The target is a KfrB domain-containing protein from Neisseria gonorrhoeae, possibly just one domain of it.

Target sequence: MEAEKQRVLVLNKQHLFETEKDGKWITQAVKPAPANMKPGIYLLHTAKSPQDSVRYEGQIVFQNDSYVYQKTRQSIVTYPCPLSAPVPSVGEVV

The binder is a 116-residue nanobody, numbered sequentially along its chain rather than by an antibody scheme.

Starting sequence: EVQLVESGGGLVQAGGSLRLSCAASGSISSAYAVGWYRQAPGKQRVVVASINSAGITYYSNSVKGRFTISRDNAKNTVYLQMNSLKPEDTAVYYCWLLTPGLILYWGQGTQVTVSS

Modelled complex:
Amino acid sequence: MEAEKQRVLVLNKQHLFETEKDGKWITQAVKPAPANMKPGIYLLHTAKSPQDSVRYEGQIVFQNDSYVYQKTRQSIVTYPCPLSAPVPSVGEVV
Amino acid sequence: EVQLVESGGGLVQAGGSLRLSCAASGSISSAYAVGWYRQAPGKQRVVVASINSAGITYYSNSVKGRFTISRDNAKNTVYLQMNSLKPEDTAVYYCWLLTPGLILYWGQGTQVTVSS
């Protein structure tokens, strides 16, 4: 059994967090999308841990209780960071 | 650049306790968060626990209630108290630190082995 996949869909100025079940994407949460976030699909389950001591440039596309997700030119990078930390918010380019 | 050095790992019987320490070369009080990963043989590295600059903690479900993260900002040290250890906790444990600007540092790790 494959694990469920997770994504953000940005469409019509909305930020949709979705999980996949039985081949279908199910919307779990909807928030306004930041104006500077491009419409499209951000596949969170493809995210990789950063290399030690390497700075990555890119936009924050999602965060939850444990992780922050950054879209770089080539991939999504995820960082361990608890919710409520003074981290960049969704939409900020770091 | 921040360097992190873990210590306190070892071999312990199930039900036992260990206390891990992580010495940082830079101030941990200015980090967004500090915490611990672990990586078991053949598995991906996963977050075990973290503590942010405001003192808010996170624990994975597998360790909640058994492990306690703490920090001593004056000594630039992060601790992980591990109680009621299980064979499933066997892994290399890495201390990590996330800076402003999203640079993640981690150390070389310390081995924890829990025998049944």

The site on the target includes a strand carrying Tyr79 and Pro80, a proline-rich loop from Cys81 to Pro88, and a more polar loop from Ser49 to Arg55. All structures and binding changes here are computed predictions, not observations. Each mutant is compared with the parent sequence, the best design up to that point.

## Serine at 98

Is L98S predicted to outperform the parent sequence at binding? No, it underperforms badly. Leu98, in the binder's CDR3 loop, rests against the target's Tyr79, while the serine mutant has no reliable docked structure. A small, polar side chain probably cannot cover that aromatic surface.

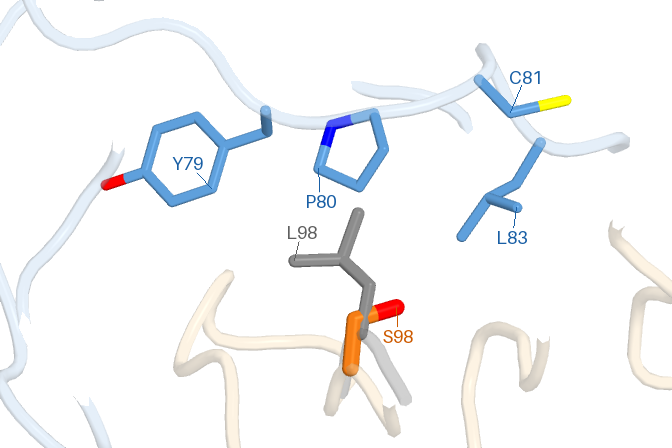
L98S near Tyr79 and Pro80, with the old side chain gray, the new one orange and target residues blue. These views use one predicted model apiece and draw its polar contacts as dashes; only those that persist from model to model count as bonds in the text.

## Glutamate at 56

Suppose I56E were present: would predicted binding be poorer? No, about as good as before. Isoleucine and glutamate at this CDR2 position both only graze the target near Ser84, which may explain why a charge is tolerated. The binder's Tyr32 and Tyr58 lose hydrogen bonds at no apparent cost. Ile56 stays.

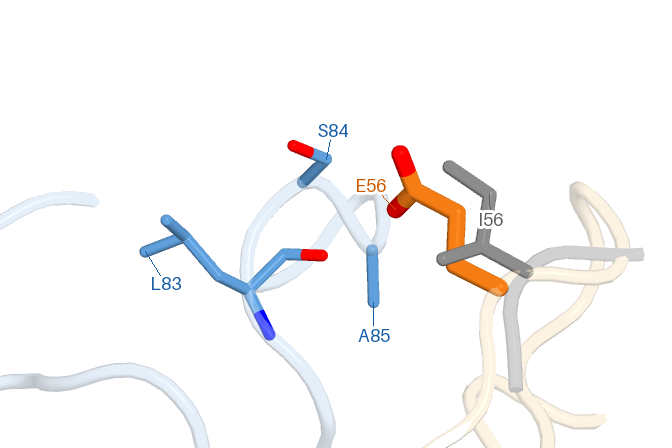
I56E beside the target's Leu83, Ser84 and Ala85.

## Histidine at 105

Would Y105H make a stronger or weaker predicted binder? Stronger, it seems. Tyrosine at this CDR3 position leans on the target's Ser53. Histidine keeps that contact and adds a hydrogen bond to it, a plausible source of the gain, even though the binder's Tyr32 loses its bond to the target's Pro86 backbone. The swap is kept.

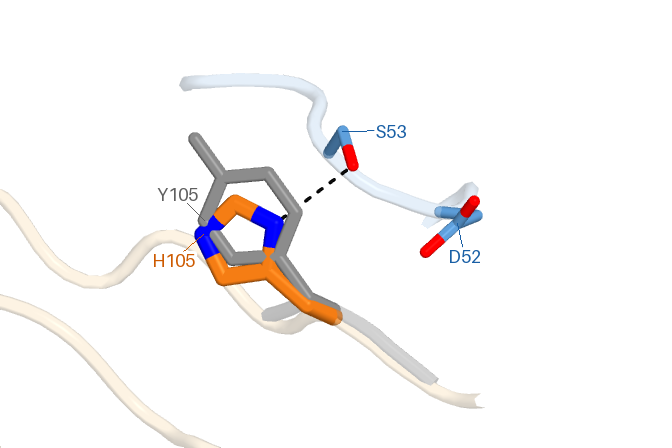
Y105H with the target's Asp52 and Ser53.

## Asparagine at 101

Does G101N beat the parent sequence in predicted binding? No, it falls short. Gly101 in CDR3 brushes the target's Arg55 and Val94, and asparagine brushes only Arg55. The binder's Tyr32 regains its hydrogen bond, so the contacts do not readily explain the decline.

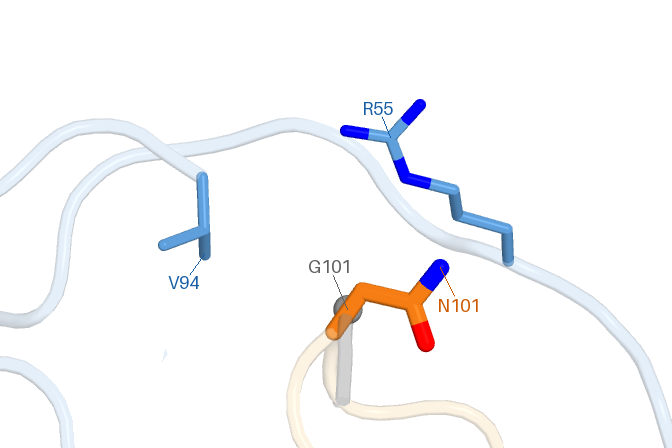
G101N near the target's Arg55 and Val94.

## Glutamine at 104

With L104Q, is the nanobody expected to bind more poorly? Yes, much more poorly. Leu104 in CDR3 packs against the target's Pro50 and Pro80, and its backbone hydrogen-bonds to that of Ser53. The mutant cannot be placed with confidence, suggesting that a polar amide ill suits those nonpolar rings.

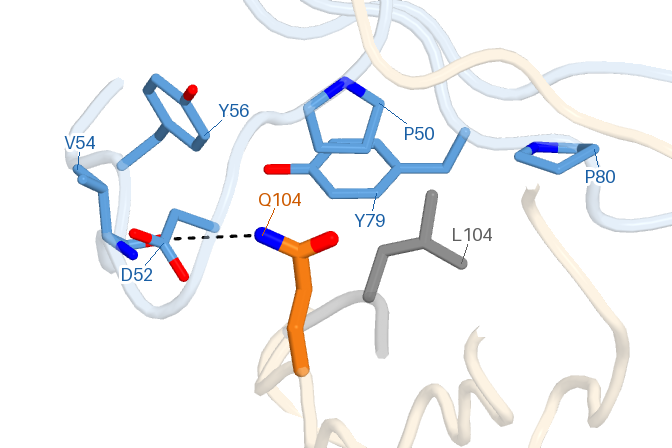
L104Q among target residues including Pro50, Tyr79 and Pro80.

## Glycine at 50, leucine at 58

Would S50G+Y58L be a stronger or weaker candidate? Stronger, the model suggests. In CDR2, glycine gives up most of serine's contact with the target's Pro82, while leucine keeps tyrosine's contact with Ser66 and reaches Pro82 too. The binder's Asn52 gains a hydrogen bond to that proline's backbone. CDR2 may fit more snugly, though neither swap can claim sole credit. Both carry forward.

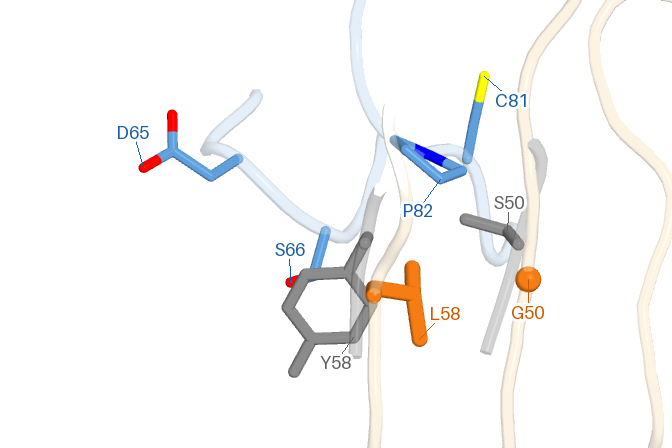
S50G+Y58L near the target's Ser66 and Pro82.

## Phenylalanine at 104

Does L104F outperform the parent sequence in the model? No, it binds less well. Phenylalanine retains leucine's contacts with the target's Pro50, Pro80 and Ser53, but the binder's Trp106 comes away from Pro50. The larger ring may crowd its neighbor, so being hydrophobic seems insufficient here.

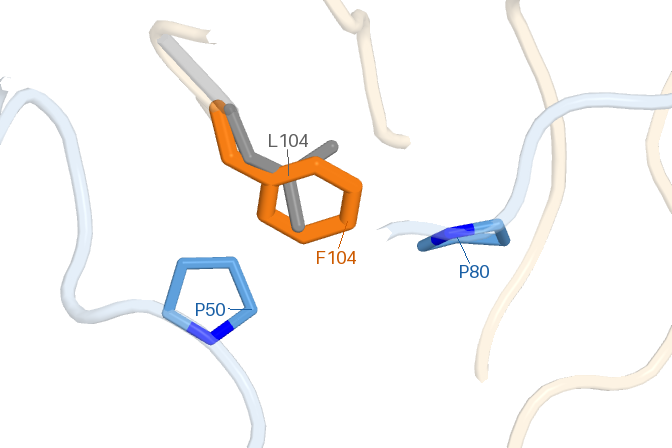
L104F with the target's Pro50 and Pro80.

## Valine at 105

Suppose the binder carried H105V: would predicted binding suffer? Yes, it would. Histidine's packing and hydrogen bond with the target's Ser53 give way to glancing contact with Asp52 and Ser53. Valine is short and cannot hydrogen-bond through its side chain, probably a poor match for this polar loop.

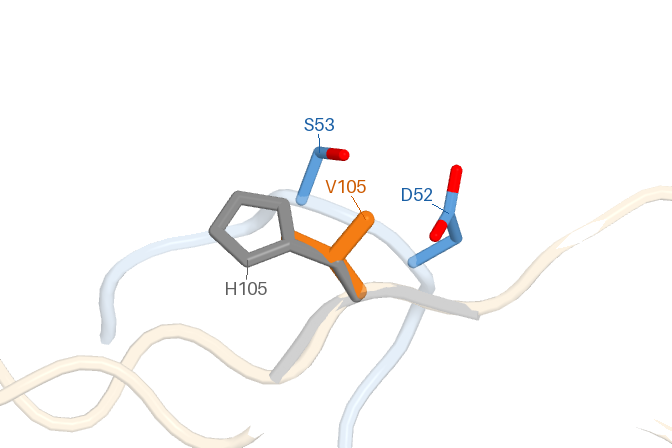
H105V beside the target's Asp52 and Ser53.

## Leucine at 32, tyrosine at 105

Is Y32L+H105Y stronger or weaker in predicted binding? Neither; it seems equivalent. In CDR1, Tyr32 lies along the target's Pro86, Val87 and Pro88, whereas leucine meets Cys81. Restoring tyrosine at 105 removes the hydrogen bond to the target's Ser53, and the binder's Leu102 picks up Pro88. Gains and losses may cancel. Neither swap is kept.

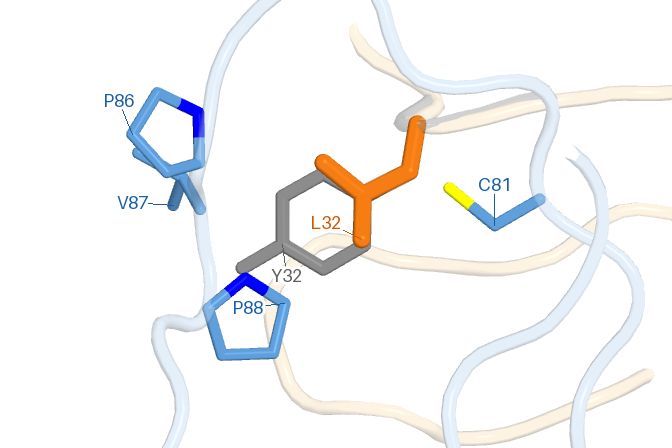
Y32L with the target's Cys81, Pro86, Val87 and Pro88.

## Tyrosine at 58, phenylalanine at 102

Is L58Y+L102F expected to outperform the parent sequence? No, it underperforms. Tyr58 adds a hydrogen bond to the target's Ser66. In CDR3, phenylalanine extends leucine's Tyr79 contact across the target's Ile60, Val68, Val87, Pro88 and Val94. However, the binder's Asn52 loses its bond to the target's Leu83 backbone. Broader contact does not help here, and either swap could be responsible.

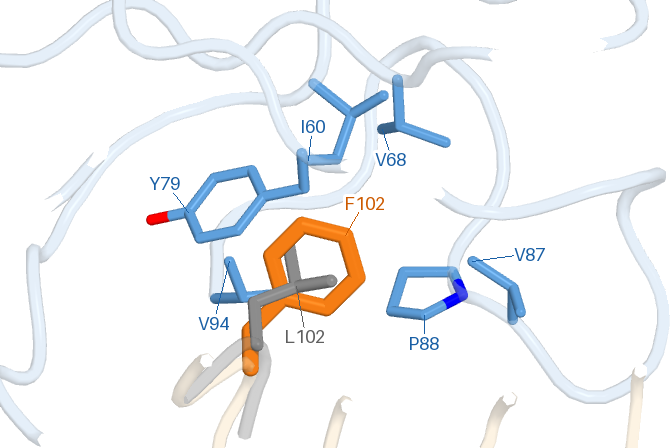
L102F among the target's Ile60, Val68, Tyr79, Val87, Pro88 and Val94.

## Tyrosine at 98, asparagine at 105

Would L98Y+H105N leave a poorer binder? Yes, a far poorer one, by prediction. Tyr98 keeps the target's Tyr79 but trades Cys81 for Pro80 and Pro82, while Asn105 keeps the Ser53 hydrogen bond without histidine's packing. The nanobody shifts, pulling its Tyr32 off the target and bringing its Glu1 near the target's like-charged Asp52. Tyrosine's bulk may cause the move, but neither swap is tested alone.

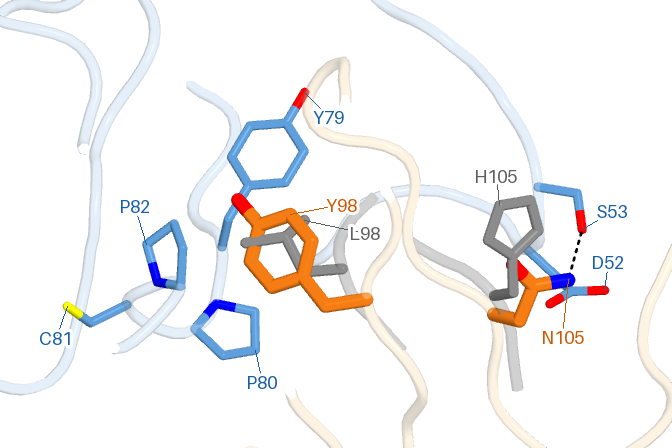
L98Y+H105N near the target's Ser53, Tyr79, Pro80 and Pro82.

## Aspartate at 101, serine at 104

Would G101D+L104S be a stronger or weaker candidate? Far weaker, the prediction says. The parent's Gly101 hardly meets the target, while its Leu104 bridges the target's Pro50 and Pro80. No dependable complex emerges for the mutant. Losing that leucine would fit the glutamine result, though aspartate may contribute too.

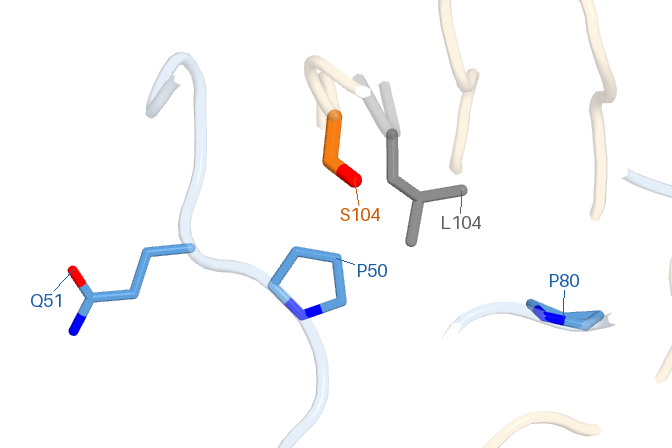
L104S near the target's Pro50, Gln51 and Pro80.

## Histidine at 102

Does L102H improve on the parent sequence's predicted binding? No, it does much worse. Histidine leaves the target's Tyr79 for Pro88 and Val94, and the binder's Leu98 loses Tyr79 as well. A polar ring probably fits poorly in this greasy patch.

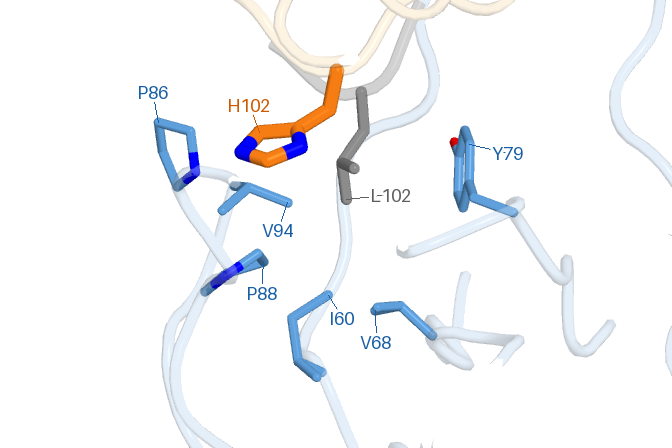
L102H near the target's Tyr79, Pro88 and Val94.

## Methionine at 52

Suppose N52M were present: would modelled binding weaken? Yes, sharply. Asn52 in CDR2 hydrogen-bonds to the backbone of the target's Pro82 and Leu83. Methionine packs against Pro82 and Ala85 but makes neither bond, likely leaving those backbone groups without a partner.

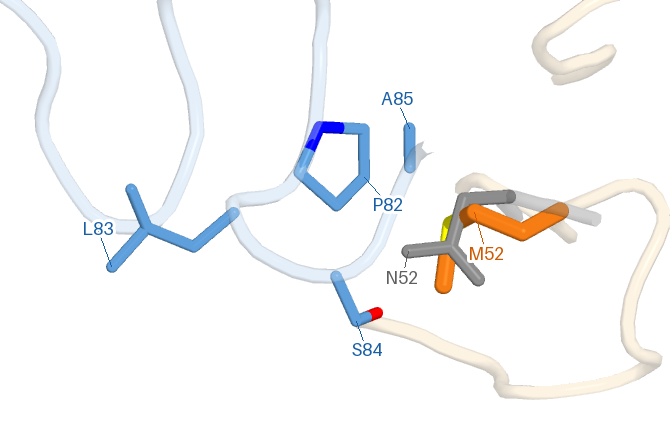
N52M along the target's loop from Pro82 to Ala85.

## Proline at 101

Would G101P make a stronger or weaker candidate? Stronger, according to the model. Where glycine only skims the target's Arg55, proline packs against it, and the binder's Leu102 gains contact with the target's Gln70. Proline may also stiffen CDR3 in a useful shape, which asparagine would not do. The swap joins the parent sequence.

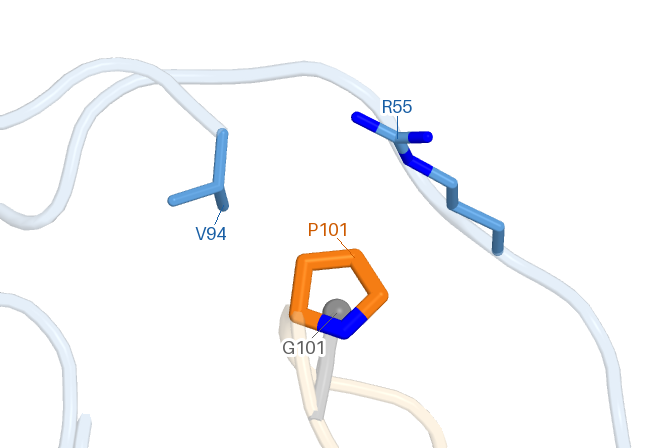
G101P beside the target's Arg55 and Val94.

## Phenylalanine at 102, asparagine at 104

Is L102F+L104N predicted to outperform the parent sequence? No, it underperforms by a wide margin. Phe102 gains the target's Ile60 and Pro88 but drops Gln70. Asn104 abandons the target's Pro50, Pro80 and Ser53 to hydrogen-bond with the Val54 backbone, and the binder's Pro101 loses Arg55. This echoes the other polar swaps at 104, although phenylalanine may share the blame.

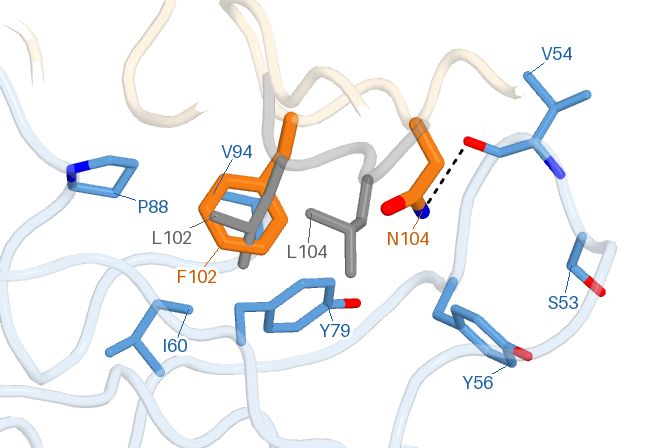
L102F+L104N near the target's Ser53, Val54, Ile60, Tyr79 and Pro88.

## What the predictions favor

The best design carries S50G+Y58L+G101P+Y105H. It is predicted to bind far better than the starting nanobody, with a confidently modelled interface.

Final sequence: EVQLVESGGGLVQAGGSLRLSCAASGSISSAYAVGWYRQAPGKQRVVVAGINSAGITLYSNSVKGRFTISRDNAKNTVYLQMNSLKPEDTAVYYCWLLTPPLILHWGQGTQVTVSS

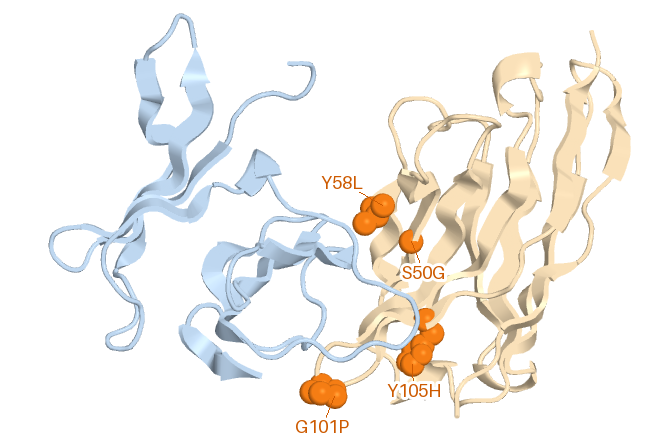
The final complex, with the target pale blue, the binder pale orange and side chains that differ from the start as orange spheres.

The predictions favor a hydrophobic CDR3 core of moderate size: leucines at 98 and 102 against the target's Tyr79, and at 104 against its Pro50 and Pro80. Around that core, they favor Asn52 bonding to the target's loop backbone, His105 both packing and bonding with the target's Ser53, and Pro101 against its Arg55. Gly50 and Leu58 are favored as a pair beside the target's Pro82, while position 56 tolerates a charge.

The swaps to avoid are those that strip the hydrogen bonds from binder positions 52 or 105 without compensation, or put polar side chains in place of the three core leucines. Aromatic rings in that core also warrant caution: every mutant carrying one is predicted to bind worse, even when it touches more of the target.